The target was the low molecular weight protein arginine phosphatase from Tissierellia.

Target sequence: MNILFVCTGNTCRSPMAAALLQDMARKEGVDIKVKSAGIFAQPGQGATQGAIQALKQEGIDIADTHRASPVSADLLEEADIILTMGTSHKEALMAKFKSVNGRVYTLKEYAYGVKGDIDDPFGGNLDIYNKTKEDIKEALREIINRRRYNEDWNR

Starting binder sequence: SELERAKAVFHHLARQQINQDLYDNPNATEEDVERLVASMIELSGLPDYPDFVRAMRRLGRRLLAEHEAQ

A model of the two together, with the target as the first chain:
């Protein structure tokens, strides 16, 4: 299952979400592959120091490996599900790319079935980045649990 | 309309991203911001709407001026 996470710059929220889900899927033995992109990403830009530090607390290092990617038609076609950090990102994708209809959700919508955004930690200290990280992790845990449940019954 | 909503959402996302880029580059020049805005206009898929292009350029100039006044 291929998942694409989308935020604005692809330097904070979507890199954290992608890295966290990939780590959870590996640890849980769930077949999920992840990428991330940004609506207004500057190609090749690294993750923010706050995102790098928050992920290091999880034993995850993206400092030398994450490079920001703009959303492209190829990335959208490759994904089975597109998960946006916020409602504005979902609206932007649906406005520009009609082919994403039925495959794009906000992360909280997909995880909980309710409206909600992952708050942008930009400009905050490490505590603010950690709060965003924990909000992301909570939603991702629901996704992992659903996948494991389905795999148990489908095998 | 769907078009006017699209213009509004891309303008909103651009405001957020320009503010973040200015925070990360306190020495940004007017040329830097103009280049960034031009890229955002293309990435939005709305370069053929003169009202949107003007609004995006105005946004970039205003945010740079606000940043320099801090």
């Amino acid at each position: 299952m291929n998942i694409l996470f989308v935020c604005t710059g692809n330097t904070c929220r979507s890199p954290m979400a992608a890295a966290l889900l990939q780590d959870m899927a590996r640890k849980e033995g769930v077949d999920i592959k992840v990428k991330s992109a940004g609506i207004f990403a500057q190609p090749g830009q690294g993750a923010t120091q706050g995102a790098i530090q928050a992920l290091k607390q999880e034993g995850i290092d993206i400092a030398d490996t994450h490079r920001a990617s703009p959303v492209s038609a190829d990335l959208l076609e490759e994904a089975d599900i597109i998960l946006t950090m916020g409602t504005s990102h979902k609206e932007a994708l649906m406005a520009k790319f009609k082919s994403v209809n039925g495959r794009v959700y906000t992360l909280k919508e997909y995880a909980y079935g309710v409206k909600g955004d992952i708050d942008d930690p930009f400009g905050g200290n490490l505590d603010i980045y950690n709060k965003t990280k924990e909000d992301i992790k909570e939603a991702l845990r629901e996704i992992i649990n659903r996948r494991r449940y389905n795999e148990d019954w489908n095998r | 309309s769907e078009l006017e909503r699209a213009k509004a959402v891309f303008h909103h996302l651009a405001r957020q991203q320009i503010n973040q880029d200015l925070y990360d580059n306190p020495n940004a020049t007017e040329e830097d911001v103009e280049r960034l805005v031009a890229s955002m206009i293309e990435l939005s898929g709305l370069p053929d709407y003169p009202d949107f292009v003007r609004a995006m350029r105005r946004l970039g100039r205003r945010l740079l001026a606000e940043h320099e006044a801090q």

All structures and effects on binding were computed, and none was measured.

## Variant 1: A14N and Q17K

The swaps A14N and Q17K, in the binder's first helix, were strongly disfavored by the calculation. In the starting design, which was the initial template, Ala14 lay against target Phe40, while Gln17 touched target Thr8 and hydrogen-bonded to the backbone of Gly9. The variant could not be placed reliably on the target. A polar amide beside the aromatic ring or a charge near the backbone may have been costly, but the effects were not separable.

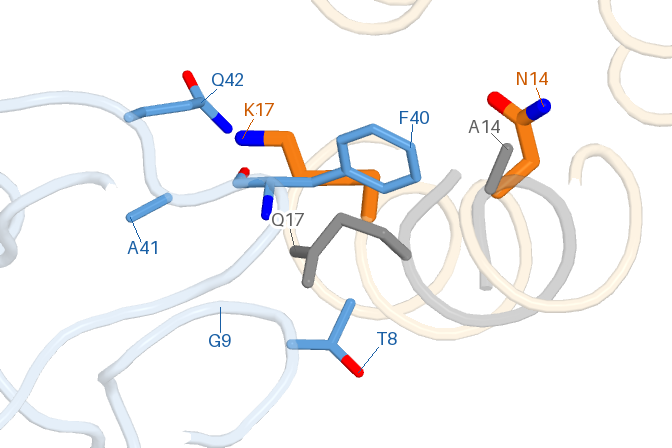
A14N and Q17K laid onto the earlier pose near target Thr8, Gly9 and Phe40, with old side chains gray, new ones orange and target residues blue. These views use one predicted model apiece and draw its polar contacts as dashes; the text follows the consensus of the predictions, so the two can differ.

## Variant 2: A14I

The calculation disfavored A14I. Isoleucine touched target Phe40 as alanine had, but binder Val9 lost target Ala92, and binder Phe10 and Leu13 both lost target Ile39. The bulkier, branched side chain probably nudged the helix away from this hydrophobic patch.

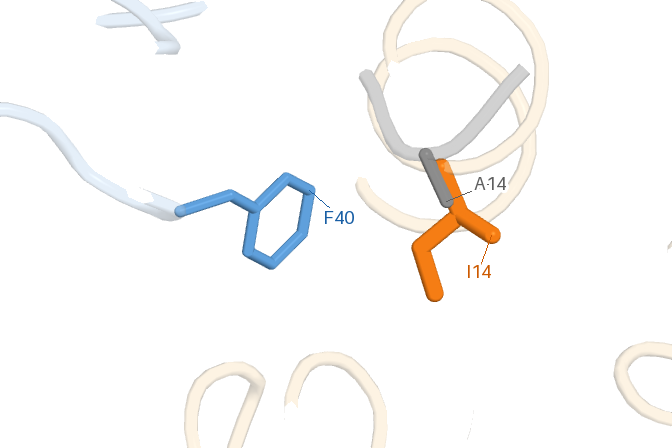
A14I beside target Phe40.

## Variant 3: F10Y and L13F

Combining F10Y with L13F was heavily disfavored. In the template, these first-helix residues shared target Ile39 and Phe40, with Phe10 also reaching target Ala92 and Leu13 reaching target Ser88 and His89. No dependable binding arrangement was predicted for the variant. The added hydroxyl, the larger side chain at position 13, or both may have crowded the site.

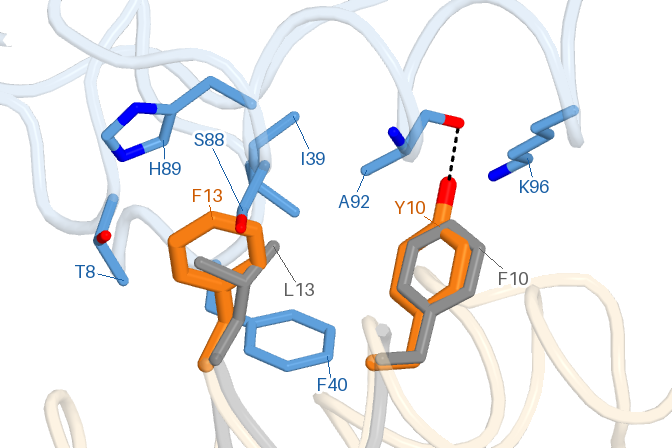
F10Y and L13F near target Ile39, Phe40, His89 and Ala92.

## Variant 4: Q17N

Q17N was disfavored relative to the template. Asparagine touched target Thr8 and Phe40 but lacked glutamine's hydrogen bond to the Gly9 backbone. Binder Gln20 also lost its hydrogen bond to target Asp120. Being one methylene shorter, the new side chain may have lacked the reach to engage Gly9.

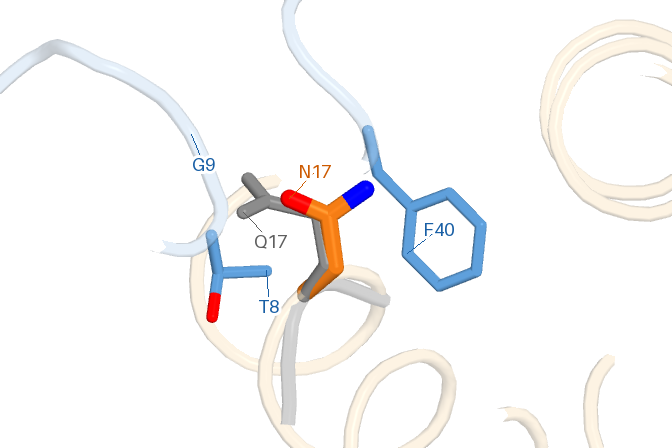
Q17N near target Thr8, Gly9 and Phe40.

## Variant 5: N19Q

The calculation favored N19Q, and this variant became the template. Asn19, in the first helix, had only grazed target Phe122, and glutamine made no lasting contact with the target. The contacts therefore did not explain the gain.

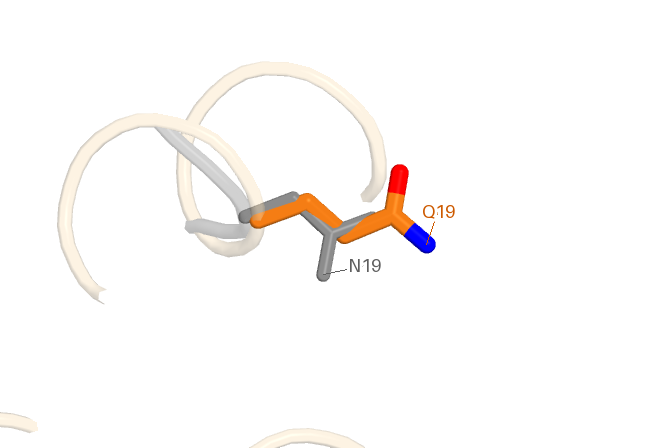
N19Q, with no target residue close enough to be shown.

## Variant 6: Q17M and R62E

Together, Q17M and R62E were favored, and both joined Gln19 in the new template. Met17 gave up glutamine's backbone hydrogen bond but rested against target Thr8, Gly9 and Phe40. Position 62, in the third helix, had no persistent target contact before or after. Elsewhere, binder Ser39 gained a hydrogen bond to target Gln42 as binder Asp21 lost one, and binder Ser44 met target Phe40.

A long, flexible, nonpolar side chain plausibly suited the space beside the target's aromatic ring. However, neither swap was tested alone, so the charge reversal may also have contributed.

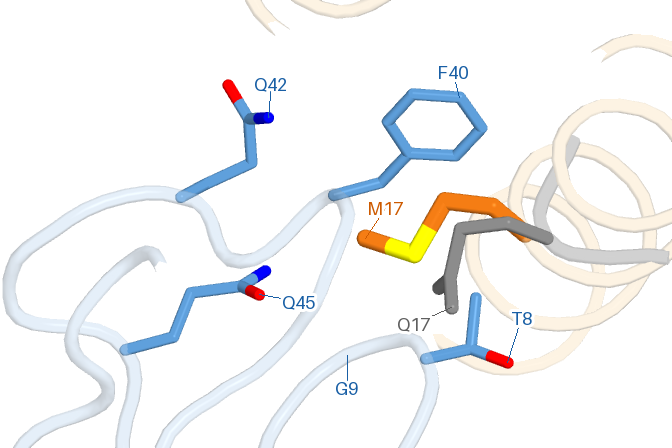
Q17M near target Thr8, Gly9, Phe40 and Gln42.

## Variant 7: Q20Y

Q20Y proved strongly disfavored. Like glutamine at this first-helix position, tyrosine hydrogen-bonded to target Asp120 and touched Phe122, and it also reached Thr8. Binder Leu13 and Gln16 gained contacts with target Thr8, and binder Val9 with target Glu91, but binder Met17 lost both Thr8 and Gly9. The ring may have displaced the methionine, at a cost the new contacts did not repay.

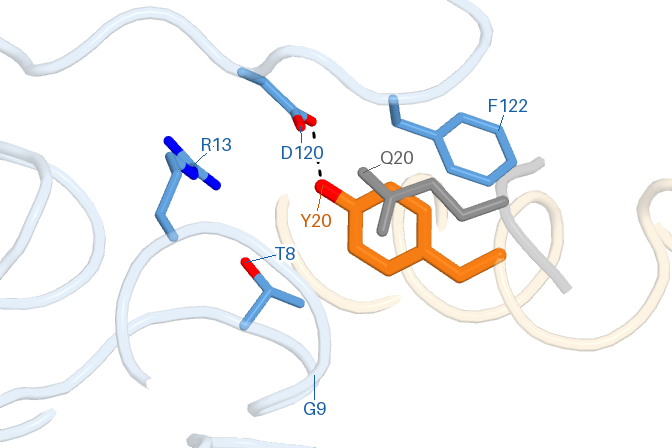
Q20Y near target Thr8, Gly9, Asp120 and Phe122.

## Variant 8: F10H and Y23I

For F10H with Y23I, the calculation was strongly unfavorable. His10 kept target Phe40 and Ala92 but lost Ile39. Ile23, farther along the first helix, still touched target Phe122, though without tyrosine's aromatic face. Binder Met17 lost target Thr8, and binder Ser44 lost target Phe40. Packing may have loosened at both swapped sites, and this variant alone could not show which mattered more.

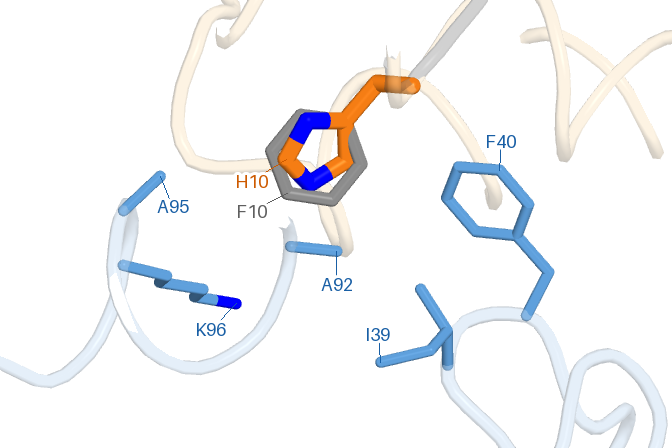
F10H near target Ile39, Phe40 and Ala92.

## Variant 9: Q19S

Q19S was essentially neutral in the calculation, and the template kept glutamine. Both side chains at most brushed target Phe122, and the loss of binder Ser44's contact with target Phe40 carried no evident cost. Position 19 appeared peripheral, and the earlier gain from replacing asparagine remained unexplained.

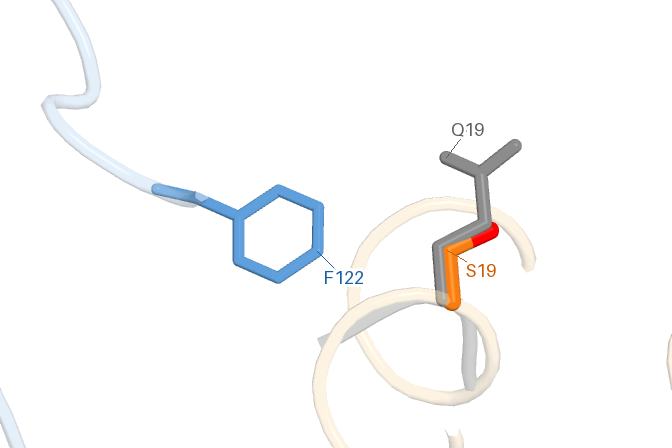
Q19S near target Phe122.

## Variant 10: L43I

L43I, in the second helix, was disfavored. Isoleucine preserved leucine's contact with target Phe40 and the backbone hydrogen bond to target Lys96. However, binder Ala14 lost target Phe40, binder Met17 lost target Gly9, and binder Leu36 lost target Gln42. New contacts, from binder Gln16 to target Thr8 and from binder Met17 and Asp21 to target Gln42, did not compensate. The altered side-chain shape probably shifted how both helices sat around the target's Phe40.

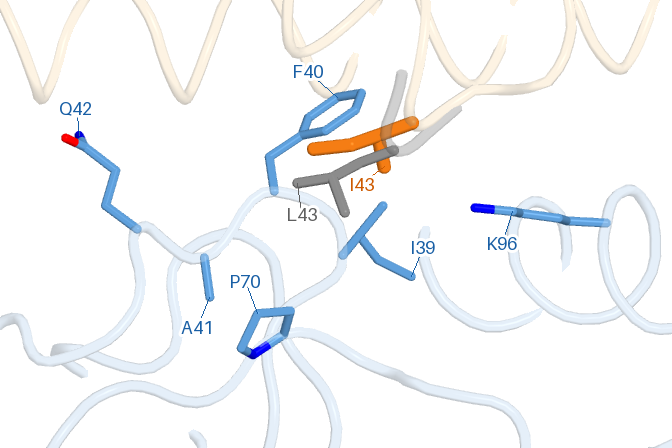
L43I near target Ile39, Phe40 and Lys96.

## Variant 11: D24E

The calculation neither favored nor disfavored D24E, and the swap was not retained. In the template, Asp24 of the first helix had no stable target contact, and the longer glutamate only skimmed target Thr48. Keeping the same charge at the interface edge evidently changed little.

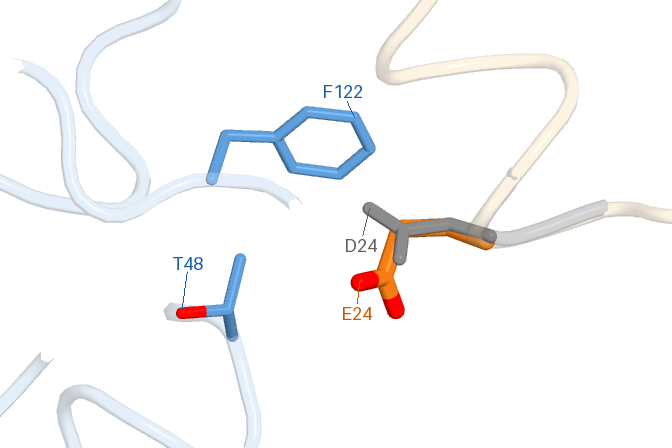
D24E near target Thr48 and Phe122.

## Variant 12: L13Y

L13Y alone was heavily disfavored. Leucine had been nestled among target Ile39, Phe40, Ser88 and His89, whereas the tyrosine variant had no reliable predicted placement. Together with the earlier variant containing L13F, this suggested that the site was too snug for an aromatic ring.

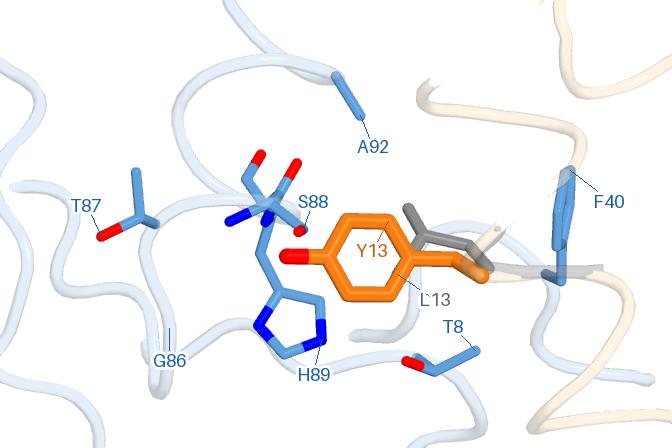
L13Y laid onto the earlier pose near target Phe40, Ser88 and His89.

## Variant 13: F10H and Q20E

Pairing F10H with Q20E made no appreciable difference to the calculation, so the template was unchanged. His10 again held target Phe40 and Ala92 while losing Ile39. Glu20 kept target Phe122 but replaced the hydrogen bond to Asp120 with a close approach of negative charges. The contacts did not explain why these changes were tolerated. The result pointed toward Y23I as the main liability in variant 8, although Q20E could have masked a cost of the histidine here.

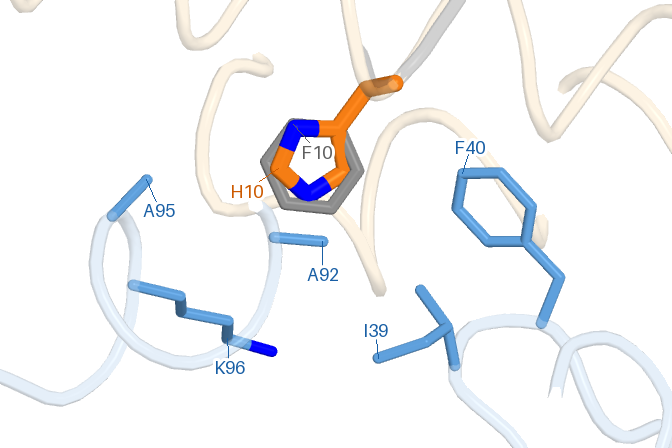
F10H near target Ile39, Phe40 and Ala92.

## Variant 14: L13S and L43F

The calculation strongly disfavored L13S with L43F. Both leucines had bordered target Phe40, one from each interface helix, and without them the binder's position on the target was uncertain. Serine may have left a poorly filled, polar gap beside target Ile39 and His89, while phenylalanine may have crowded the second helix.

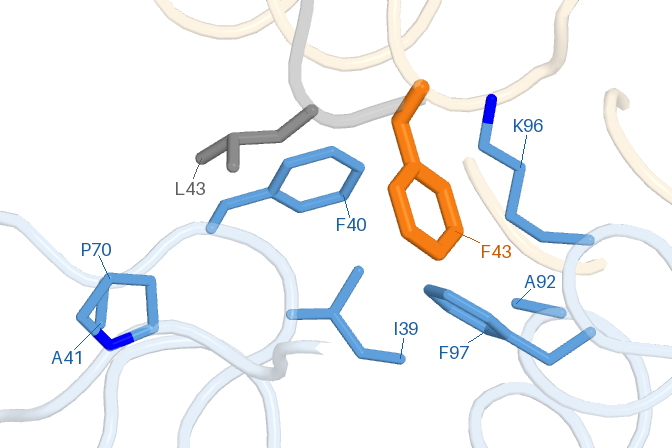
L43F near target Ile39, Phe40, Lys96 and Phe97.

## Variant 15: L43F

On its own, L43F was disfavored, though less severely than the pair. Phenylalanine kept target Phe40 and the backbone hydrogen bond to Lys96, and added packing against target Ile39, Val71, Lys96 and Phe97. Yet binder Ala14 lost target Phe40, binder Met17 lost target Gly9, and binder Ser39 lost its hydrogen bond to target Gln42.

The same new contacts to target Thr8 and Gln42 appeared as with L43I, suggesting a similar unhelpful shift. Because this variant still had a defined placement, L13S probably accounted for much of the preceding variant's larger loss.

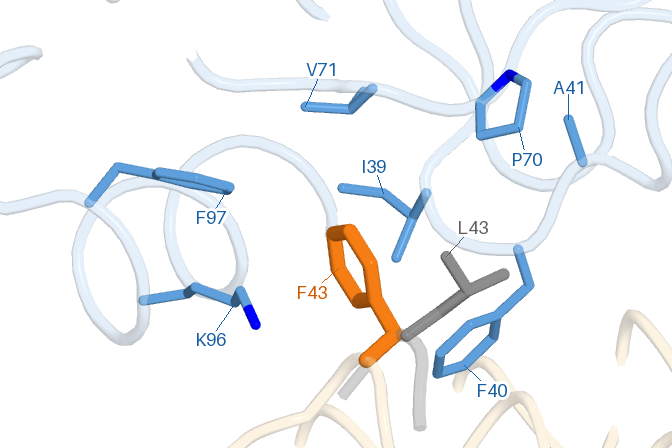
L43F near target Phe40, Val71, Lys96 and Phe97.

## Variant 16: F10W and M40V

F10W and M40V together were sharply disfavored. Binder Phe10 had lain against target Ile39, Phe40 and Ala92, and binder Met40 had reached target Phe40 from the second helix. The variant yielded no trustworthy model of the complex. Tryptophan may have been too large, or valine too short and poorly suited to a helix, but neither was tested separately.

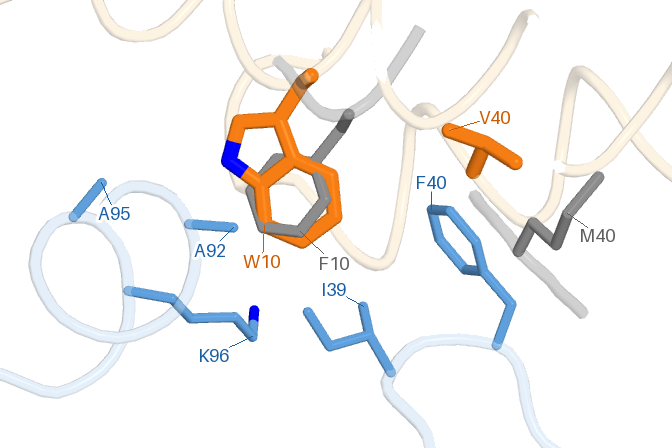
F10W and M40V near target Ile39, Phe40 and Ala92.

## Variant 17: G45Y

G45Y, in the loop after the second helix, was disfavored by the calculation. Tyrosine leaned against target Lys96, which glycine had scarcely reached, but neighboring binder Ser44 lost target Phe40. That contact had also been lost without penalty in variant 9, so it was an incomplete explanation. The loop may have needed a backbone conformation that glycine adopts more easily.

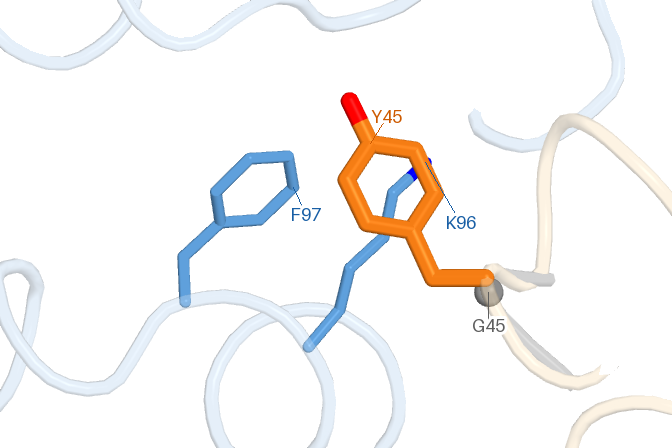
G45Y near target Lys96 and Phe97.

## Final design and target preferences

The best design was variant 6, carrying Q17M, N19Q and R62E. The calculation strongly favored it over the starting design and modelled its interface with confidence.

Final binder sequence: SELERAKAVFHHLARQMIQQDLYDNPNATEEDVERLVASMIELSGLPDYPDFVRAMRRLGRELLAEHEAQ

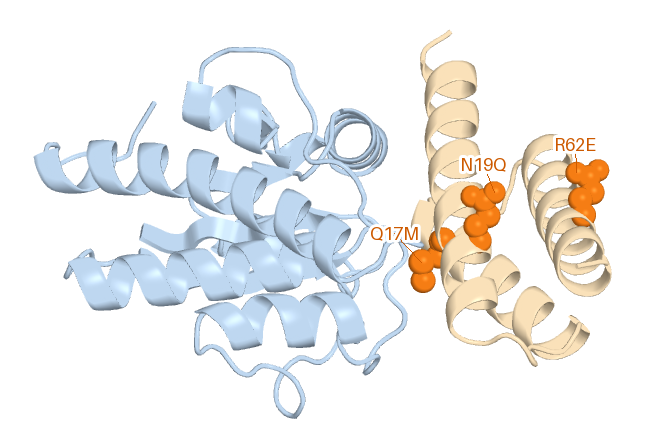
The final complex, with the target pale blue, the binder pale orange and side chains that differ from the start shown as orange spheres.

The predictions favored a close-fitting, largely nonpolar surface around target Phe40, formed by binder Phe10, Leu13, Ala14, Met17, Met40, Leu43 and Ser44. Leucine was preferred at positions 13 and 43, and small alanine at 14. Position 10 suited a moderately sized ring, with histidine tolerated in one pairing. Position 17 appeared to need a long, uncharged side chain reaching target Thr8 and Gly9, although methionine was favored only in combination with Glu62.

Around this core, binder Val9 met target Ser88 and Ala92, and binder Leu36 and Ser39 engaged target Gln42. Binder Gln20 hydrogen-bonded to target Asp120 and shared target Phe122 with binder Tyr23, whose ring was probably worth keeping. Positions 19 and 24 accepted some polar alternatives, although glutamine was favored over asparagine at 19.

The predictions argued against bulk at binder positions 13, 14 and 20, reshaping Leu43, shortening position 17, and replacing loop Gly45 with tyrosine. Extra contacts did not by themselves improve predicted binding, particularly when they came at the expense of the fit against target Phe40 and Gly9.